# Substitutions in an antibody Fv against a PC4 domain protein

The target is the transcriptional coactivator p15 (PC4) C-terminal domain-containing protein from Nitrospinae bacterium RIFCSPLOWO2_12_FULL_45_22.

Target sequence: MSQENKLVAEIQKNDLEVVRVSLTEYKGKDYFDIRLYYREDGDWRPTKKGLTLAIGLLPELKKAIQALDKALTQQQKKEL

Starting Fv, with VH and VL each numbered sequentially: VH: EVQLLESGGGLVQPGGSLRLSCAASGFTFSDYAMSWVRQAPGKGLEWVSAIITEPEHTYYADSVKGRFTISRDNSKNTLYLQMNSLRAEDTAVYYCVKILDSYNPNSEEGKESWGRGTTVTVSS VL: QSVLTQPPSVSEAPGQRVTIACSGSSSNIGKESVSWYQQLPGKAPTLLIYYNNKRHSGVSDRFSGSKSGTSASLAISGLQSEDEADYYCAAFDIRRNALVFGGGTKVTVL

Computed backbone of the complex, before any changes:
């Protein structure tokens, strides 16, 4: 199975933009991608605003997200 | 408090040009997609154009494609609409709109907001 | 000529319930969320309902939205004189790559 982009999750930002989390494959290596997408021609297309990392970095990213959550102040948590 | 203040409207002859501006305050302008909506006298609402948070990605109604250009200057908190080759049917009040934020839609910043409009009249 | 179809007007007595239909297609309401707008005489439009049935900030629970298939409906219960306004439905249309509005419905309180 060729996986150029497999949609894993989608976060609605507004009516014209979403953030997509995807699995991708390039030259036999696996990556994940987190990227802003916009609407065009009945589809969603990527913007240049995003990050692609090798799949092996996923455990470290999970740790970083947990650290980010713990770093939020009480005031910042009201925005969630 | 979110404020959107449109300017640049006026009377222009067919074939002429106008540039509308929308000065934004009270929110982080660069975080929001923006749009223009117009309303001809005695008529309903017509969506005109939109621009996302990445300024190179824009949308146009078929009625204005090729004639109007939406843009934004995030450093000046300003949305623009360049209107060229104006026609009588472009006569309308033009509203600047801050598009609703999906993750925080009920907050003062994340809610949808409309300006009071600026009037464009295209007439000989 | 509007892409979404609404009745031009509806009217009802104070205290009653009025509904406004909005008819679209598979390229808009059939696939996309519906919003509703109120425009009081001489004023800019304001958002009432987004994502089919969610009330915007500060909107009374007398307003409710629903969607079925390619059609949507706005209901106003307990009709009051200050509800006299024009009401517009809107949805993104994936073929036009554009937001589209209904033609508007004038609500009159008898």
């Amino acid at each position: 199975m060729s996986q150029e982009n497999k949609l894993v999750a989608e976060i609605q930002k507004n009516d014209l933009e979403v953030v997509r989390v995807s699995l991708t494959e390039y030259k036999g290596k696996d990556y994940f991608d987190i990227r802003l997408y916009y609407r065009e021609d009945g589809d969603w297309r990527p913007t240049k605003k995003g990050l692609t990392l090798a799949i092996g970095l996923l455990p470290e990213l999970k740790k970083a997200i947990q650290a980010l959550d713990k770093a939020l102040t009480q005031q910042q948590k009201k925005e969630l | 408090e979110v404020q959107l203040l449109e300017s640049g409207g006026g009377l222009v002859q067919p074939g002429g040009s106008l540039r509308l501006s929308c000065a934004a305050s009270g929110f982080t302008f660069s975080d929001y997609a923006m749009s223009w909506v117009r309303q001809a006298p005695g008529k309903g609402l017509e969506w005109v154009s939109a621009i996302i948070t990445e300024p190179e990605h824009t949308y146009y109604a078929d009625s204005v494609k090729g004639r109007f250009t939406i843009s934004r200057d995030n450093s000046k908190n300003t949305l623009y609409l360049q209107m060229n080759s104006l026609r009588a049917e472009d006569t309308a009040v033009y509203y600047c709109v801050k598009i609703l934020d999906s993750y925080n839609p009920n907050s003062e910043e994340g809610k949808e907001s409309w300006g009071r409009g600026t009037t464009v009249t295209v007439s000989s | 000529q509007s892409v979404l179809t609404q009745p031009p007007s509806v009217s009802e007595a104070p205290g009653q319930r009025v509904t406004i239909a909005c008819s679209g297609s598979s390229s808009n309401i059939g696939k996309e969320s519906v919003s509703w707008y109120q425009q009081l005489p001489g004023k800019a439009p304001t958002l009432l309902i987004y994502y089919n049935n969610k009330r915007h900030s500060g909107v009374s629970d007398r307003f409710s939205g629903s969607k079925s298939g390619t059609s949507a409906s706005l209901a106003i219960s307990g009709l009051q004189s200050e509800d006299e306004a024009d009401y517009y439905c809107a949805a993104f249309d994936i073929r036009r790559n554009a937001l589209v509005f209904g033609g508007g419905t004038k609500v009159t309180v008898l």

All structures and binding outcomes here are computed predictions, and none comes from an experiment.

1. What happens when VL Lys54, in CDR-L2, changes to Gln? Result: Predicted affinity stays about the same. Neither side chain keeps up a contact with the target, so removing the positive charge costs no direct interaction. The starting design remains the parent sequence, the best so far and the basis for the next mutant.

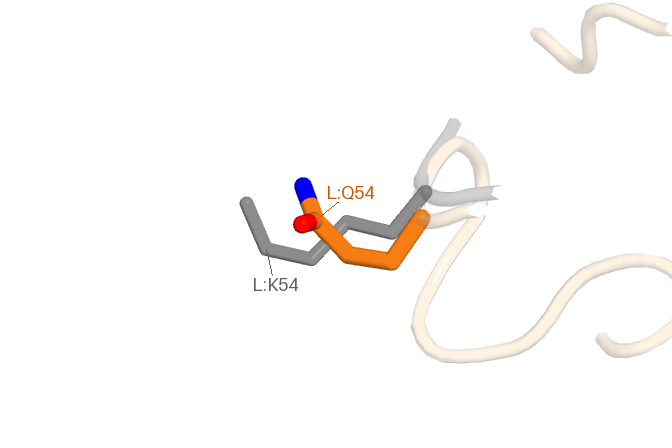
VL Lys54 to Gln is shown with the old side chain in gray and the new in orange, while target residues, blue in these close-ups, are too distant to appear. Only one of the repeated predictions is pictured each time, with dashes for its possible hydrogen bonds; the text goes by what most predictions agree on, which may be fewer bonds.

2. How does a mutant with VL Phe92 to Tyr, in CDR-L3, compare? Result: No appreciable change in affinity is expected. Both rings rest against target Leu16, in a loop, and Arg39, on a strand. The ring seems to do the work, with the added hydroxyl finding no partner on the target. Phe92 stays.

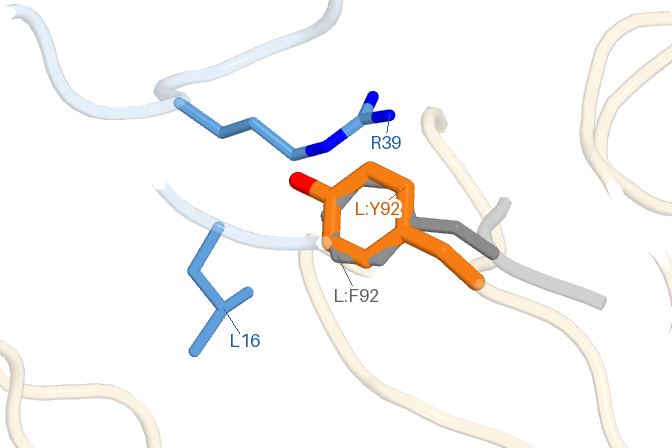
VL Phe92 to Tyr is shown with target Leu16 and Arg39.

3. What follows from VH His57 to Arg, in CDR-H2? Result: The mutant is predicted to bind about as well as the parent sequence. His57 lies against target Tyr38 and Thr47, whereas Arg keeps Tyr38 and forms a salt bridge with Glu40. VH Pro55 and Asp101 gain contacts too, but hydrogen bonds from VH Asp31 to target Lys13 and from VH Thr53 to target Glu17 disappear. These changes may cancel out, and His57 is retained.

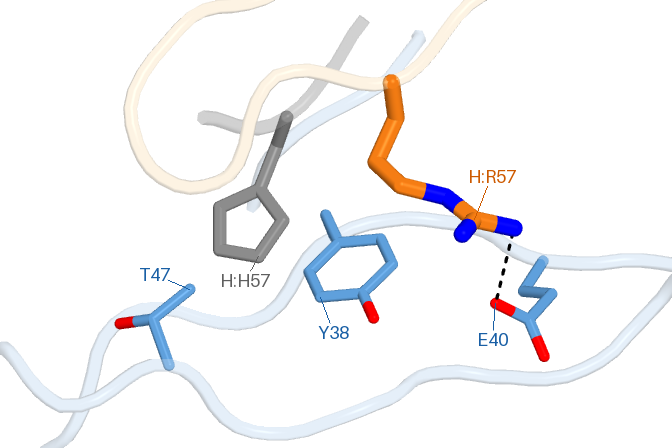
VH His57 to Arg is shown with target Tyr38, Glu40 and Thr47.

4. What is the effect of VH Ile52 to Ser, in CDR-H2? Result: Affinity is expected to hold steady. Ile52 spans target Leu16, Glu17 and Tyr38, while the small, polar Ser reaches only Glu17. Some neighboring contacts go and others appear, including a backbone hydrogen bond from VH Glu54 to target Lys49. That rearrangement may make up for the lost hydrophobic surface. The parent sequence keeps Ile52.

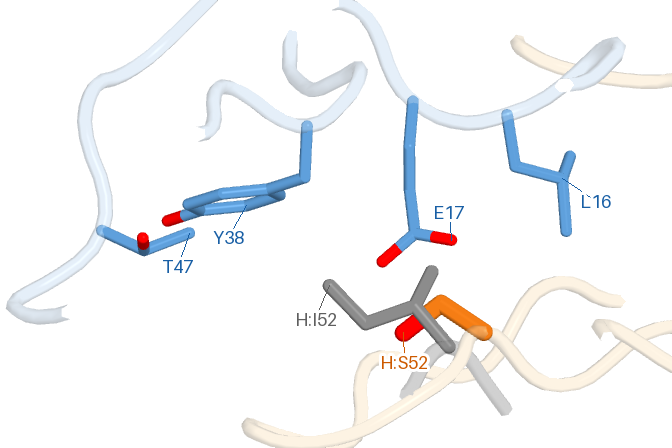
VH Ile52 to Ser is shown with target Leu16, Glu17, Tyr38 and Thr47.

5. What comes of pairing VH Glu56 to Leu, in CDR-H2, with VH Ser102 to Gly, in CDR-H3? Result: The pair is expected to enhance affinity. Glu56 only grazes target Lys48, and Leu has no lasting contact. Gly102 preserves the backbone-to-backbone hydrogen bond with target Lys13, but gives up Ser's packing against Gln12 and Lys13 and its other bonds to the Lys13 and Asn14 backbone. VH Tyr103 now bonds to the target Val19 backbone, and VH Pro55 and His57 gain packing, while VH Asp31 and Thr53 lose their hydrogen bonds. Glycine may let the loop settle more closely along the target strand, though neither substitution is tested alone. Both enter the parent sequence.

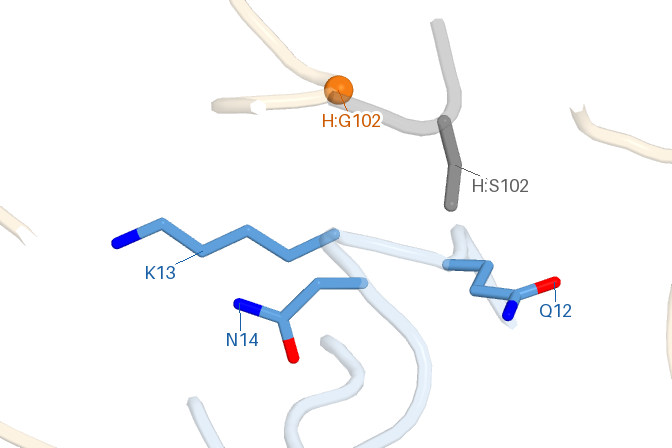
VH Ser102 to Gly is shown with target Gln12, Lys13 and Asn14.

6. How does the design respond to VL Tyr51 to Phe, in CDR-L2? Result: This gives a predicted gain in affinity. Tyr51 touches target Gln12 and hydrogen bonds to the backbone of Gln12 and Lys13. Phe cannot make those bonds, but lies against both residues, and VH Tyr103 picks up a bond to the Lys13 backbone. A plain ring may fit this strand better than one whose hydroxyl must shed water and find room. Phe51 is carried forward.

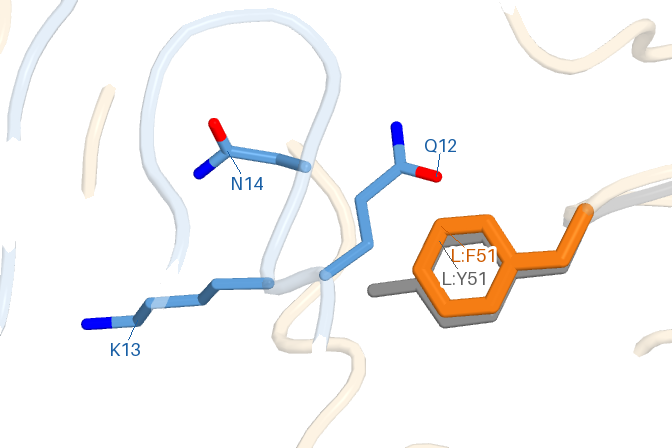
VL Tyr51 to Phe is shown with target Gln12, Lys13 and Asn14.

7. What does VH Ile52 to Leu do? Result: Computed affinity is essentially unchanged. Leu covers target Leu16, Glu17 and Tyr38 just as its isomer does. Nearby, VH Pro55 meets target Thr47, and VH Glu54 loses its salt bridge with target Lys49. Since Ser is also tolerated, this position appears undemanding about size and shape. Ile52 remains.

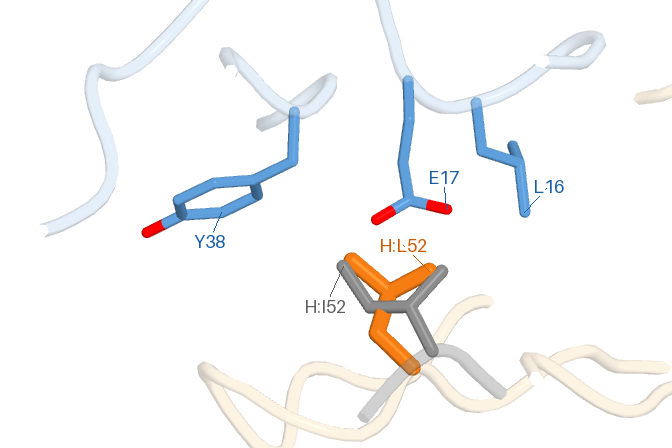
VH Ile52 to Leu is shown with target Leu16, Glu17 and Tyr38.

8. How does a mutant combining VH Asn106 to Lys, in CDR-H3, and VL Leu99 to Val, in CDR-L3, fare? Result: Neither a gain nor a loss is predicted. Asn106 brushes the target's last residues, Lys78 to Leu80, and Lys forms a hydrogen bond to the Leu80 backbone. Chain ends are often mobile, so such a bond may be worth little. At VL 99, both side chains merely skim target Asp15. Neither substitution is kept.

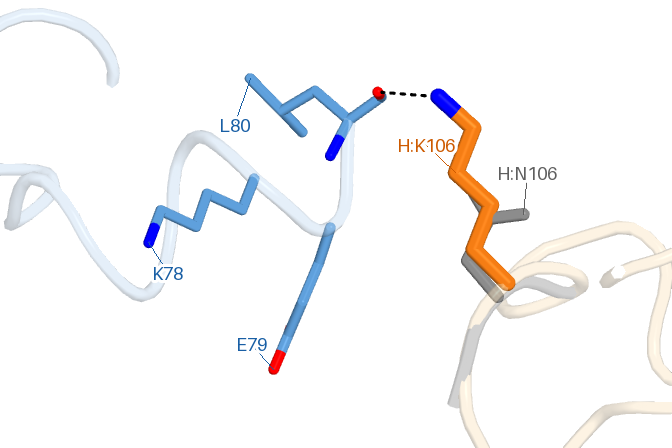
VH Asn106 to Lys is shown with target Lys78, Glu79 and Leu80.

9. What happens with VL Phe92 to Tyr in the current parent sequence? Result: Expected affinity again shows no real shift. Phe92 now contacts target Asp15 as well as Leu16 and Arg39. Tyr loses Asp15, while VL Asn97 gains a hydrogen bond to the target Gly42 backbone. Either aromatic ring seems adequate, and Phe92 stays.

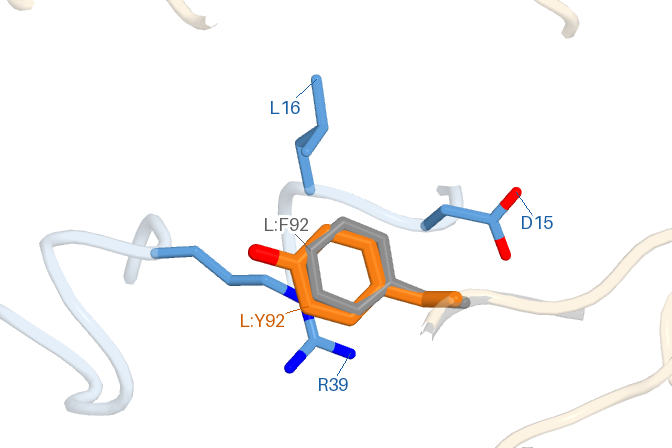
VL Phe92 to Tyr is shown with target Asp15, Leu16 and Arg39.

10. What follows from VL Phe51 to Leu? Result: The substitution is expected to reduce affinity. Leu still reaches target Gln12 but no longer Lys13. Hydrophobicity alone is apparently not enough: the broad face of Phe probably covers more of the strand than a shorter, branched side chain can. Like Tyr, Leu lacks the packing against Lys13. Phe51 is retained.

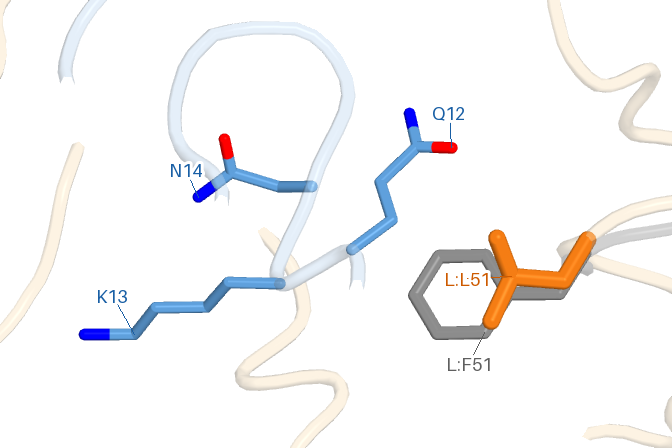
VL Phe51 to Leu is shown with target Gln12, Lys13 and Asn14.

11. What is the effect of VH Ser107 to Asn, in CDR-H3? Result: The prediction is level with the parent sequence. Ser107 has no persistent target contact, and Asn makes only a glancing one with Glu79. Swapping small polar residues at the rim of the interface probably matters little, and Ser107 remains.

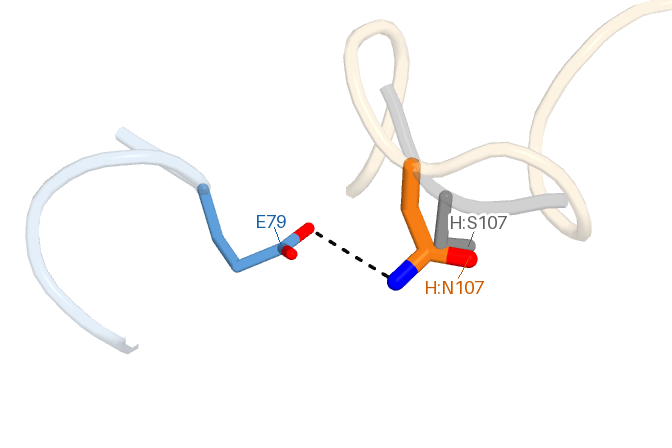
VH Ser107 to Asn is shown with target Glu79.

12. What comes of VH Glu54 to Asp, in CDR-H2, together with VL Phe51 to Tyr? Result: The mutant shows a large predicted loss of affinity. Asp54 keeps the packing and salt bridge with target Lys49, and VH Pro55 gains a contact with Thr47. Tyr51 recovers its bonds to the target Gln12 and Lys13 backbone but stops packing against Lys13. This reverses the substitution in mutant 6, which probably explains part of the loss. The shorter Asp may add to it, although its contacts do not show how. Both substitutions are discarded.

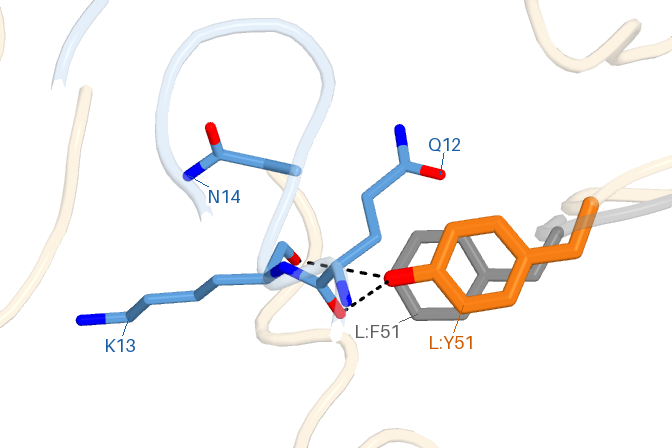
VL Phe51 to Tyr is shown with target Gln12, Lys13 and Asn14.

13. How does the design respond to VH Tyr59 to Leu, in CDR-H2, with VH Asp101 to Ser, in CDR-H3? Result: Together they are expected to reduce affinity. Tyr59 lies against target Leu16 and Arg39 and hydrogen bonds to the Arg39 backbone, whereas Leu retains only Leu16. Ser101 sits more closely against target Lys13 than Asp does, but has no charge to complement it. VH Glu54 loses its salt bridge, and VH Tyr103 its bonds to the target Ile11 and Lys13 backbone. Losing the hold on Arg39 is a plausible cause, but the substitutions cannot be separated. Neither is adopted.

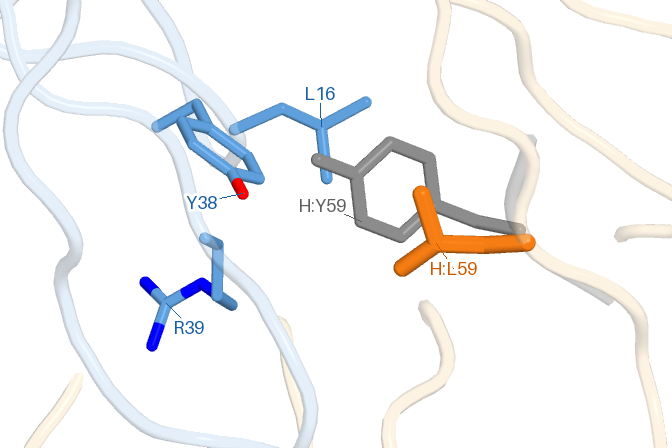
VH Tyr59 to Leu is shown with target Leu16, Tyr38 and Arg39.

14. What does VH Tyr103 to Leu, in CDR-H3, do? Result: It is expected to enhance affinity. Tyr103 contacts target Ile11, Gln12, Lys13 and Val19, with hydrogen bonds to the backbone of all but Gln12. Leu drops those bonds and the Gln12 contact, yet still nestles against Ile11, Lys13 and Val19. VH Asp101 closes in on Lys13, and the VH Glu54 salt bridge is lost. A compact nonpolar side chain may better suit the patch formed by Ile11, Val19 and the hydrocarbon stem of Lys13. Leu103 joins the parent sequence.

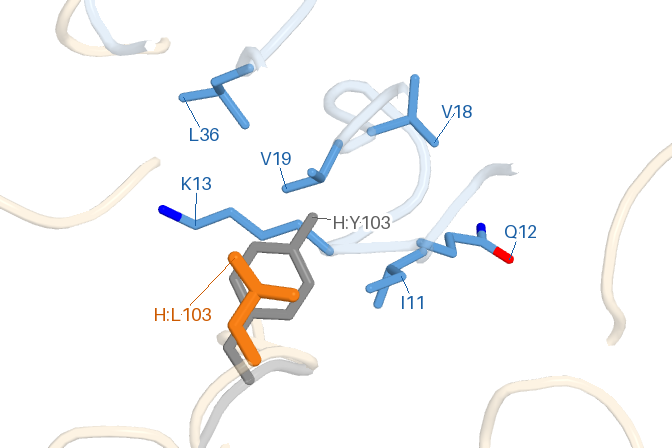
VH Tyr103 to Leu is shown with target Ile11, Gln12, Lys13, Val18, Val19 and Leu36.

15. How does a mutant with VH Asp31 to Asn, in CDR-H1, and VL Ile94 to Thr, in CDR-L3, compare? Result: Modelled affinity is much the same. Neither Asp nor Asn at VH 31 engages the target in this background, and both VL 94 side chains only brush target Arg39. VL Phe51 loses its Lys13 contact with no evident penalty, so that contact alone may not explain the preference for Phe. The parent sequence is unchanged.

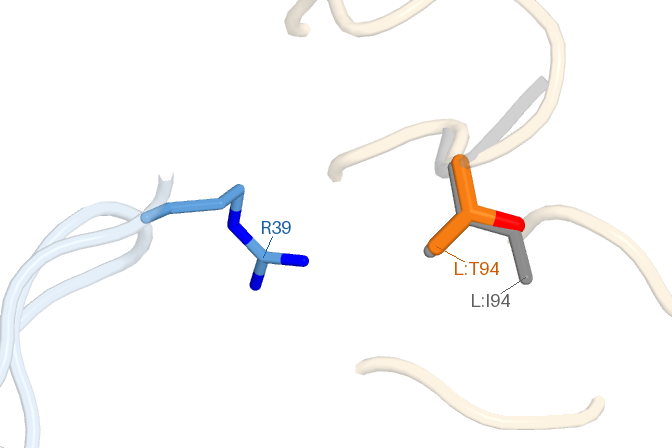
VL Ile94 to Thr is shown with target Arg39.

16. What follows from VH Leu100 to Tyr with VH Asp101 to Trp, both in CDR-H3? Result: A large loss of affinity is predicted. Leu100 lightly touches target Lys13 and Asn14, and Tyr presses against Asn14. Trp101 contacts Lys13 as Asp does, but without the opposite charge. VL Phe51 loses target Lys13, and VL Phe92 loses target Asp15. The bulky rings may crowd the loop and displace these VL contacts, though neither substitution can be blamed individually. Both are dropped.

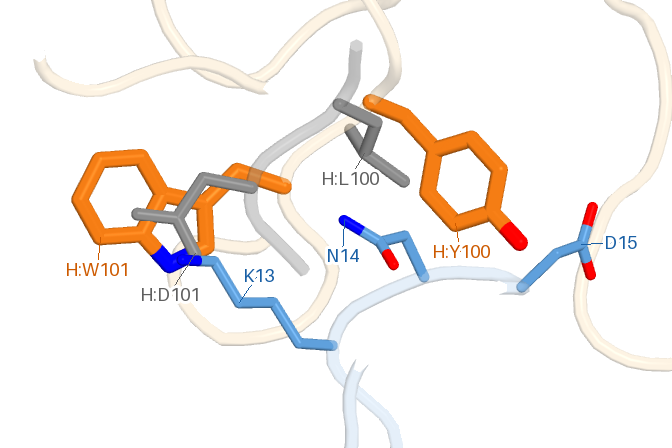
VH Leu100 to Tyr and VH Asp101 to Trp are shown with target Lys13, Asn14 and Asp15.

The best design overall is mutant 14, which carries VH Glu56 to Leu, Ser102 to Gly and Tyr103 to Leu, plus VL Tyr51 to Phe. It has a confidently modelled interface and a large predicted affinity gain over the start.

Final sequence: VH: EVQLLESGGGLVQPGGSLRLSCAASGFTFSDYAMSWVRQAPGKGLEWVSAIITEPLHTYYADSVKGRFTISRDNSKNTLYLQMNSLRAEDTAVYYCVKILDGLNPNSEEGKESWGRGTTVTVSS VL: QSVLTQPPSVSEAPGQRVTIACSGSSSNIGKESVSWYQQLPGKAPTLLIYFNNKRHSGVSDRFSGSKSGTSASLAISGLQSEDEADYYCAAFDIRRNALVFGGGTKVTVL

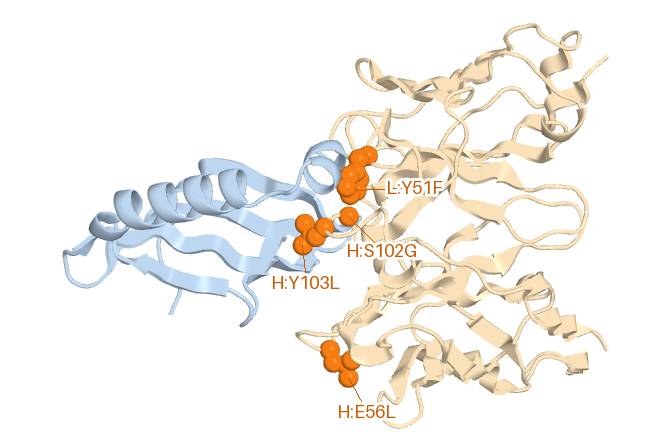
The final complex is shown with the target in pale blue, the binder in pale orange and the side chains that differ from the start as orange spheres.

Along the target strand from Ile11 to Asn14, the predictions favor well-fitted nonpolar side chains: Leu at VH 103 against Ile11, Lys13 and Val19, and Phe at VL 51 against Gln12, Lys13 and Asn14. Both outperform a Tyr that makes more hydrogen bonds. VH Gly102, adopted alongside Leu56, pairs with the Lys13 backbone, while VH Ile99, VH Asp101 and VL Ser33 complete the contacts with this strand.

Around target Leu16, Tyr38 and Arg39, the favored design has Phe at VL 92, where Tyr serves equally, and Tyr at VH 59, with VL Glu32 forming a salt bridge to Arg39. VH 52 accepts Ile, Leu or Ser, and VH 57 accepts His or Arg. The salt bridge to target Lys49 appears dispensable, and added contacts with the target's C-terminus bring no predicted benefit.

The predictions argue against Tyr or Leu at VL 51, and against three combinations: VH Asp54 with VL Tyr51, VH Leu59 with Ser101, and large aromatic residues at both VH 100 and 101.